A histidine, set between leucines on a β-strand, was the landmark of a site that mixed hydrophobic side chains with charged ones. It belonged to the RCK C-terminal domain of the putative transport protein YidE from Escherichia coli O127:H6, the target for a nanobody. All structures and binding effects described here were computed, and none was measured.

Target sequence: QQHESTRTNGGALIRTINIRVENPNLHNLAIKDVPILNGDKVICSRLKREETLKVPSPETVIQLGDLLHLVGQPADLHNAQLVIGQ

Starting nanobody: QVQLQESGGGLVQPGGSLRLSCAASGFNIGLYDTSWVRQAPGEGREWVSYIIGGETNKYYARSVKGRFTIARDNVKNTLYLLMDSLKSDDTAVYYCAREPDWDDESDDFVHWGQGTQVTVSS

Structure prediction before any mutation:
Amino acid sequence: QQHESTRTNGGALIRTINIRVENPNLHNLAIKDVPILNGDKVICSRLKREETLKVPSPETVIQLGDLLHLVGQPADLHNAQLVIGQ
Amino acid sequence: QVQLQESGGGLVQPGGSLRLSCAASGFNIGLYDTSWVRQAPGEGREWVSYIIGGETNKYYARSVKGRFTIARDNVKNTLYLLMDSLKSDDTAVYYCAREPDWDDESDDFVHWGQGTQVTVSS
Repeated sequence: QQHESTRTNGGALIRTINIRVENPNLHNLAIKDVPILNGDKVICSRLKREETLKVPSPETVIQLGDLLHLVGQPADLHNAQLVIGQ
Repeated sequence: QVQLQESGGGLVQPGGSLRLSCAASGFNIGLYDTSWVRQAPGEGREWVSYIIGGETNKYYARSVKGRFTIARDNVKNTLYLLMDSLKSDDTAVYYCAREPDWDDESDDFVHWGQGTQVTVSS
């Protein structure tokens, strides 16, 4: 089986993380209205709310406690964690 | 076993177009998130485009949005990158990648192909 690390030199590395929405200022905002999630640098590929898993759209509204699967470069994901939660 | 093989690169003039292909084996390409990543000479790898498994959601880096299109053919088990309005800055080796299954704790690696060279003459 072919495997490679997602980390490379120069900042082009793509990683994924799961982040729980803990910032109350983000409650009931659409993904398109959260600058770090608007798709240019960080993609929200999945959203899990309670036991329901879905693929969000830009119009999807996030809520406190949602688990977001994010895709992006390490620096951008770090910025997302600072704003969104752990 | 998971394998990815890119093809379709070449030498093209600025403003030109190319279609890259990524033939997948060992997994169903329609069930996994997949992406294109590129590496220019002397640079790190740069994310280009991403498509969600099981859906049609597509994402692009700002540098290529509006010029590149990611597409998937589940019958041929192949991922494509359609590149239009090519610029010299697009010169790079292009790789396709299978992203880990987000809900499988044992699947934490990205699988890469060998890459295909795209050269845009200035």

Numbering runs sequentially along each chain, with no antibody scheme. Every swap was in the binder, and each mutant was made from, and compared with, the best design so far.

## Mutant 1: Y50E+W102N

Y50E+W102N was predicted to diminish binding. It replaced aromatic side chains in CDR2 and CDR3 with smaller, polar ones. Neither the start nor the mutant could be placed reliably on the target, so lost hydrophobic surface was only a possible cause.

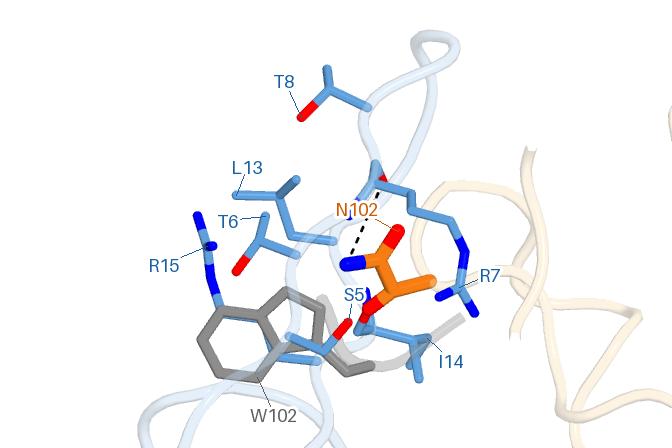
W102N near target S5 to T8 and L13 to R15, with the old binder laid onto the new pose, the old side chain gray, the new one orange and target residues blue. Here and below, any dashes link polar atoms that lie close in one sampled model; some don't hold up in repeat predictions, and the text doesn't count them.

## Mutant 2: D33Y+Y50W

The calculation disfavored D33Y+Y50W. CDR1 exchanged a negative charge for a ring, and the ring in CDR2 grew larger. The binding geometry remained uncertain, leaving no contacts to explain the result.

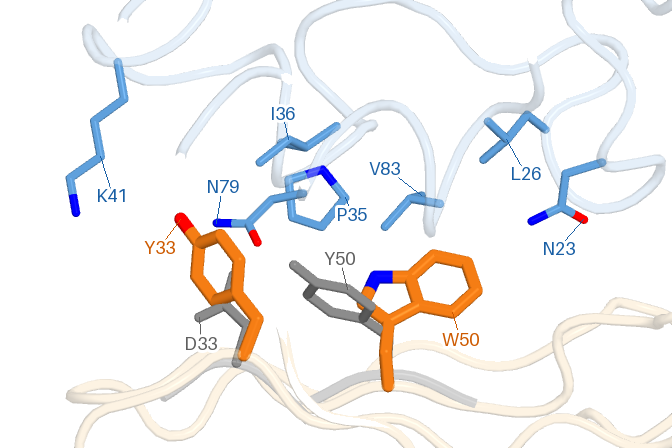
D33Y+Y50W near target N23, L26, P35, I36 and K41, with the old binder laid onto the new pose.

## Mutant 3: Y59V+H111T

With Y59V+H111T, predicted affinity was about the same. Small branched side chains replaced rings in CDR2 and CDR3, but no dependable pose emerged, and the starting design was retained.

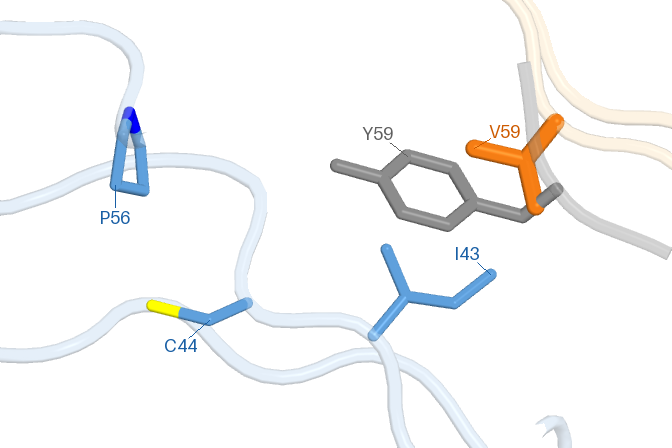
Y59V beside target I43, C44 and P56.

## Mutant 4: F109L

F109L was slightly favored by the calculation and was carried forward. Where the phenylalanine design had lacked a reliable pose, the CDR3 leucine rested against target S5, in the N-terminal loop. A smaller hydrophobic side chain may have been easier to accommodate there.

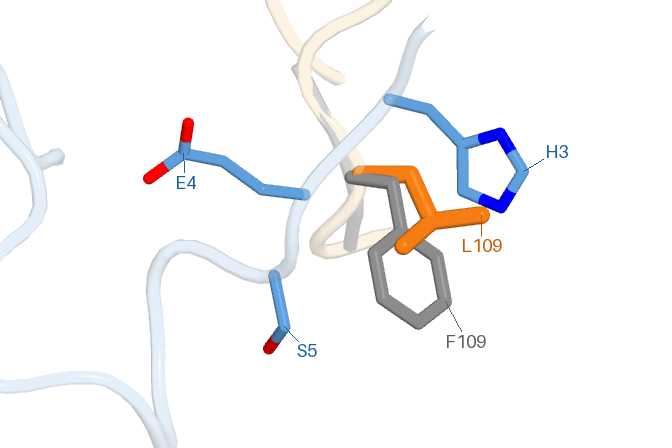
F109L beside target H3, E4 and S5.

## Mutant 5: P100A+W102F

P100A+W102F left predicted affinity essentially unchanged and was not kept. In CDR3, P100 had grazed target T6, and A100 grazed target S5. Binder W102 had lain against target R46, L53 and H69; in a shifted pose, F102 also reached N18, K48 and L67. Framework R45 gained main-chain hydrogen bonds with target G10, A12 and L13. The broader contacts did not explain the flat outcome.

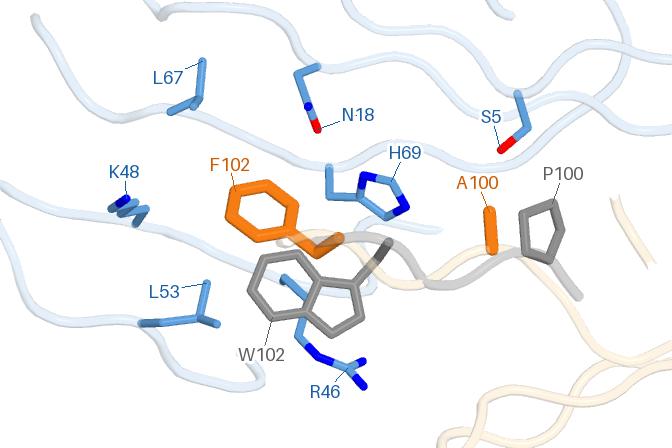
P100A+W102F with target S5, N18, R46, K48, L53, L67 and H69.

## Mutant 6: E99P+D101G+W102F+V110Q

E99P+D101G+W102F+V110Q was predicted to boost binding greatly, and all four CDR3 swaps were carried forward. Binder E99 and D101 had made no lasting contact, whereas P99 brushed target I14 and T16, and G101 brushed target H69. Compared with tryptophan, F102 left target R46, kept L53 and H69, added N18, K48 and L67, and hydrogen-bonded through its backbone to N18.

Binder V110 had shared a main-chain hydrogen bond with target E4. Q110 instead lay against target A12 and I14 and bonded to the backbone of L13 and I14, a role suited to a side-chain amide. As the pose shifted, framework W47 engaged target K41 and framework Y95 met target L13. Proline and glycine may have reshaped the loop, but no single swap could be credited.

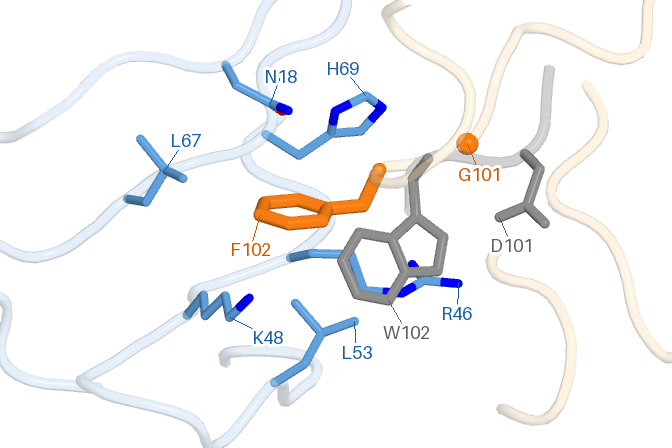
D101G+W102F with target N18, R46, K48, L53, L67 and H69.

## Mutant 7: F102M

Predicted affinity was lower with F102M. Methionine preserved the backbone hydrogen bond to target N18 and the packing against K48, L67 and H69. It added target L68 but no longer packed against N18 or L53. New framework contacts, V37 with target I14 and W47 with target G72 and Q73, did not compensate. A flat ring probably covered this surface better than a flexible chain.

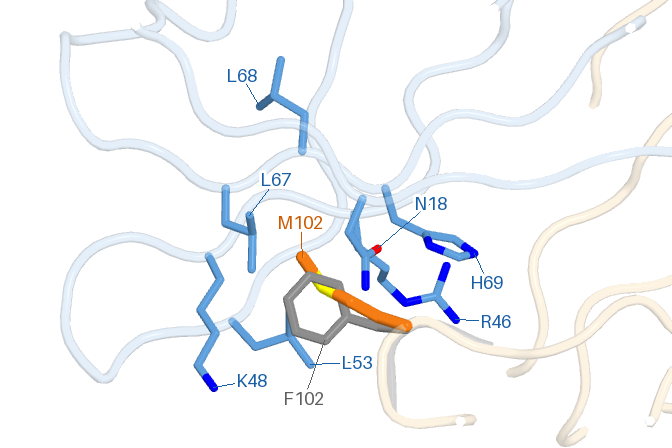
F102M among target N18, R46, K48, L53, L67, L68 and H69.

## Mutant 8: N28T+L109I

By the model, N28T+L109I was about as likely to bind as the best design so far, which stayed in place. Neither residue at CDR1 position 28 held on to the target. Binder L109 had only skimmed target T6 and R7, and I109 made no lasting contact, suggesting that both positions were peripheral. Elsewhere, binder W47 and R62 reached target D40, while binder E55 left target V55.

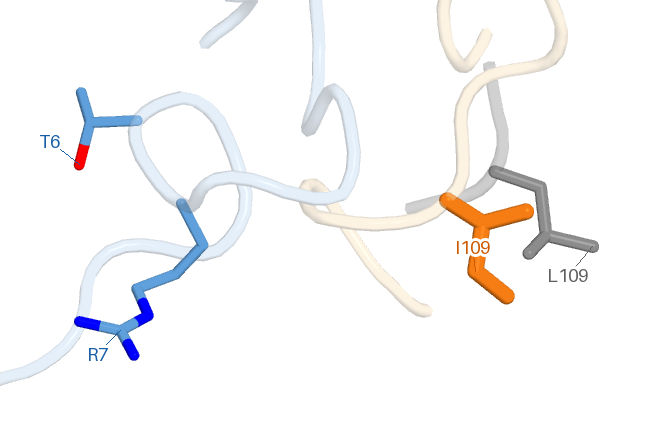
L109I near target T6 and R7.

## Mutant 9: P100A+D107E

The calculation favored P100A+D107E, and both swaps were kept. Binder A100 made the same backbone hydrogen bond to target H69 as proline had. In CDR3, D107 had lacked a steady partner, but E107 lay against target R15 and formed a salt bridge with it. Framework W47 also gained target D40. Glutamate's extra methylene plausibly brought the charge within reach, although that swap was not tested alone.

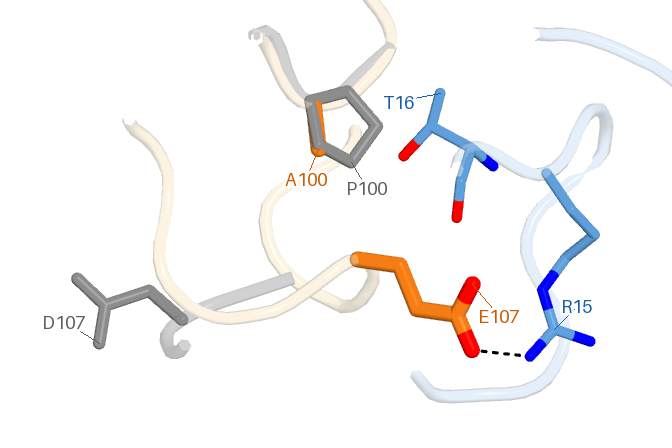
P100A+D107E near target R15 and T16, with the old binder laid onto the new pose.

## Mutant 10: I52Q+Y59V

I52Q+Y59V was far less likely to bind, by the model. In CDR2, I52 had rested on target S45 and V55, and Y59 on target I43. The mutant adopted a different pose, with Q52 against target I43 and S45 and hydrogen-bonded to the backbone of C44, S45 and P56. Binder V59 met target I14, I43 and V71. The new polar bonds may not have repaid the cost of burying an amide, though the two swaps could not be separated.

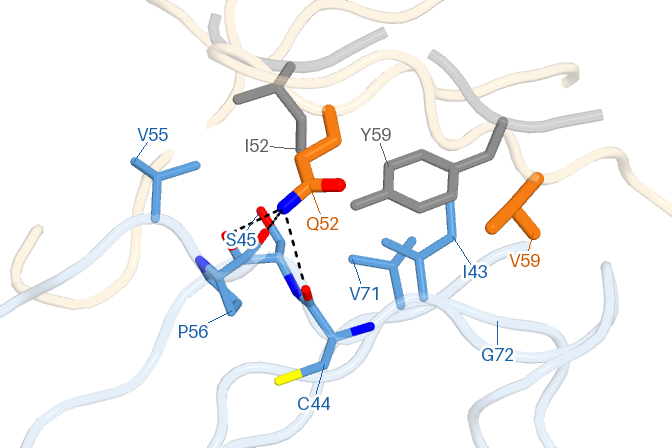
I52Q+Y59V with target I43, C44, S45, V55, P56 and V71.

## Mutant 11: Q110F

Q110F was predicted to diminish binding sharply. Glutamine had packed against target A12 and bonded to the backbone of L13 and I14. Phenylalanine, whose ring cannot make those bonds, lay against target R7 and I14, with its own backbone bonded to R7. The pose shifted, binder V37 left target L13, and binder R45 and W47 lost hydrogen bonds to the target backbone at A12 and K41. The amide thus seemed to help seat the framework as well as CDR3.

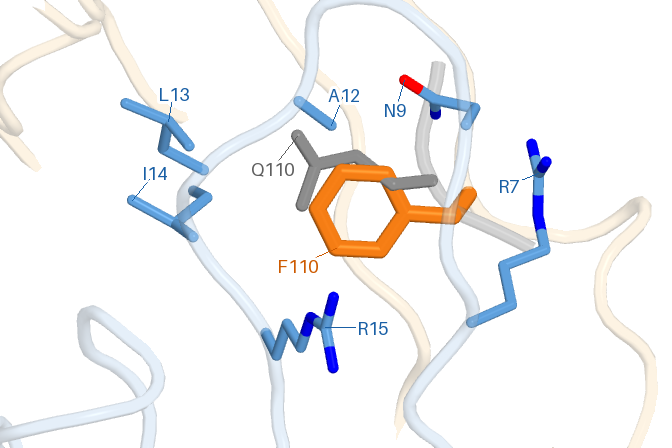
Q110F with target R7, N9 and A12 to R15.

## Mutant 12: F102H

F102H was disfavored by the calculation. Histidine bonded through its backbone to target H69 as well as N18, and still lay against R46, L53 and H69. It gave up phenylalanine's packing with target N18, K48 and L67, and binder R45 lost its bond to target G11. Aromaticity alone was apparently insufficient when the ring was smaller and more polar.

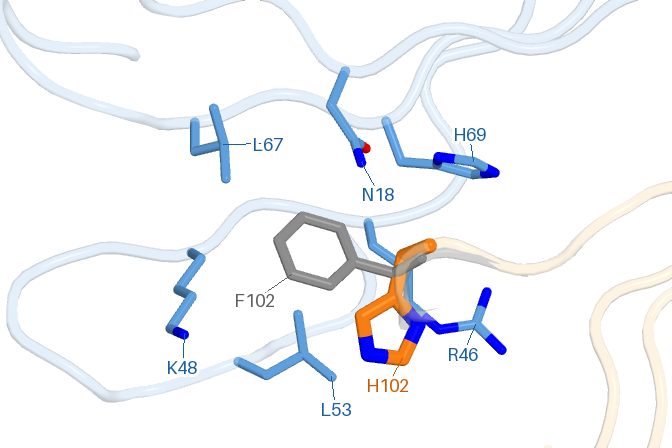
F102H among target N18, R46, K48, L53, L67 and H69.

## Mutant 13: D108S

Predicted affinity hardly moved with D108S, which was not adopted. The CDR3 aspartate had only brushed target T8 and N9, while serine bonded through its backbone to N9. Binder Q1 and H111 gained bonds to target S5, and binder R45 lost its bond to target G11. These exchanges along the target's N-terminal loop appeared to cancel or to matter little.

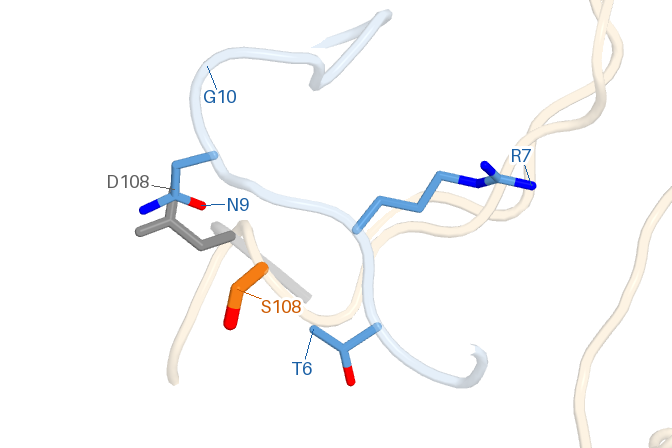
D108S beside target T6, R7, N9 and G10.

## Mutant 14: G101N+E107V

G101N+E107V made the nanobody less likely to bind, by the model. Valine could not maintain the salt bridge to target R15 and found no other steady partner. Binder G101 had lightly touched target H69, whereas N101 bonded through its backbone to target R7. Binder A100 also lost its bond to target H69, and binder R62 its salt bridge to target D40. The missing charge, the loss of glycine's flexibility, or both could have been responsible.

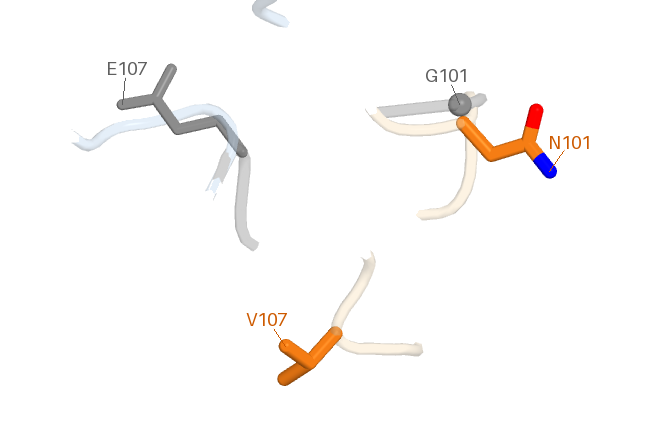
G101N+E107V, with the old binder laid onto the new pose and no target residue near enough to draw.

## Mutant 15: I52D+F102K

Predicted affinity was far lower for I52D+F102K. Binder I52 had covered target S45 and V55, and F102 the patch around target H69, but the mutant could not be placed with confidence. Charges probably suited neither packing site, and a lysine may have been repelled by target R46 and K48.

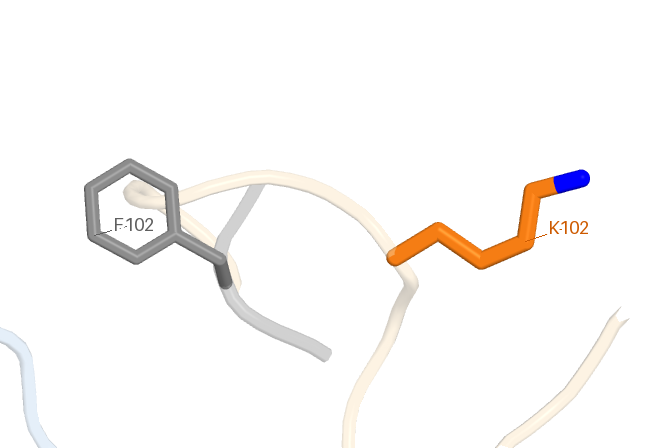
F102K, with the old binder laid onto the new pose and no target residue within drawing range.

## Mutant 16: F102M+Q110F

The calculation strongly disfavored F102M+Q110F. Binder M102 kept its backbone bond to target N18 but stopped packing against N18 and R46. Binder F110 lay on target I14 and R15 without glutamine's bonds to the L13 and I14 backbone. The pose shifted, and framework V37 left target L13. Each swap had been unfavorable alone, and neither rescued the other.

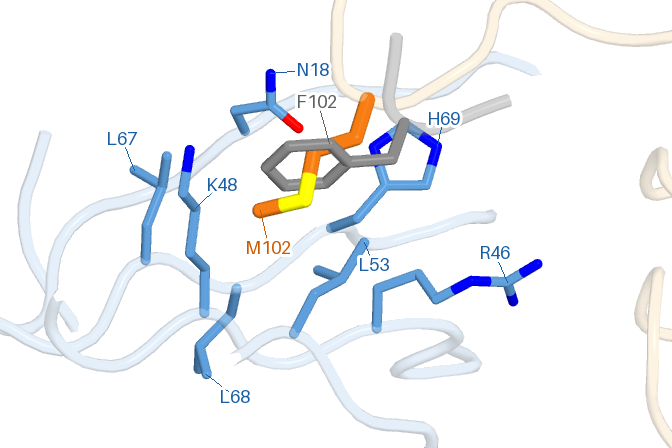
F102M with target N18, R46, K48, L53, L67, L68 and H69.

## Mutant 17: Y59M+A100S+E107D+H111N

Y59M+A100S+E107D+H111N was predicted to diminish binding greatly. In a different pose, M59 reached target I14 and V71 as well as tyrosine's former partner, I43. Binder S100 lost the backbone bond to target H69 and merely skimmed Q1, T16 and H69. The shorter D107 lost the salt bridge to target R15 and only grazed S5, while N111 gave up histidine's faint contact with target S5 and T6. The lost polar anchors offered a plausible explanation, but no swap was isolated.

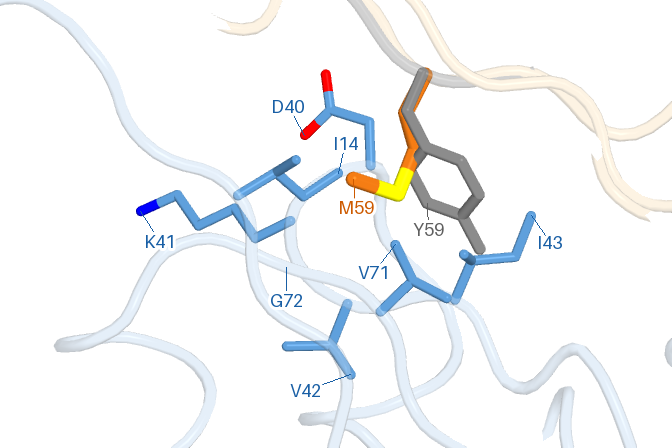
Y59M near target I14, D40 to I43, V71 and G72, with the old binder laid onto the new pose.

## What the target wanted

The best design overall was mutant 9, carrying E99P+P100A+D101G+W102F+D107E+F109L+V110Q, all in CDR3. Its predicted affinity was far higher than that of the start, and its interface was modelled with confidence.

Final nanobody: QVQLQESGGGLVQPGGSLRLSCAASGFNIGLYDTSWVRQAPGEGREWVSYIIGGETNKYYARSVKGRFTIARDNVKNTLYLLMDSLKSDDTAVYYCARPAGFDDESEDLQHWGQGTQVTVSS

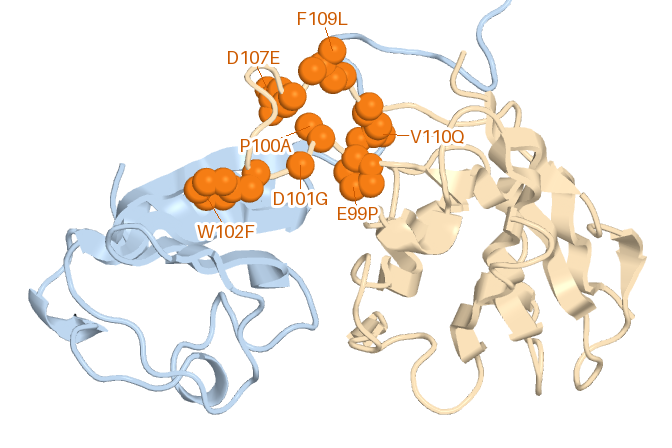
The whole final complex, with the target pale blue, the binder pale orange and side chains that differ from the start as orange spheres.

The predictions favored phenylalanine at binder position 102, spread across target H69, N18, R46, K48, L53 and L67, and glutamine at 110, bonded to the backbone of target L13 and I14. Single swaps supported both choices. Combined swaps suggested a glutamate at 107, long enough to reach target R15, and a compact P99, A100 and G101 segment that let the binder's backbone bond to target H69.

Unchanged residues carried the rest of the modelled interface. Binder V37, R45, Y95 and W112 gathered around target L13, the rings of binder W47, Y50 and Y59 met target I43, and hydrophobic binder I52 covered target S45 and V55. Salt bridges joined binder D33 to target R46 and binder R62 to target D40.

The calculations disfavored methionine or histidine at binder position 102 and phenylalanine at 110. They also went against combinations that put polar or charged residues at 52 and 102 or removed the glutamate at 107. Modest swaps at 28, 108 and 109 made little difference, and new contacts elsewhere did not make up for weakening the fit at 102 or 110.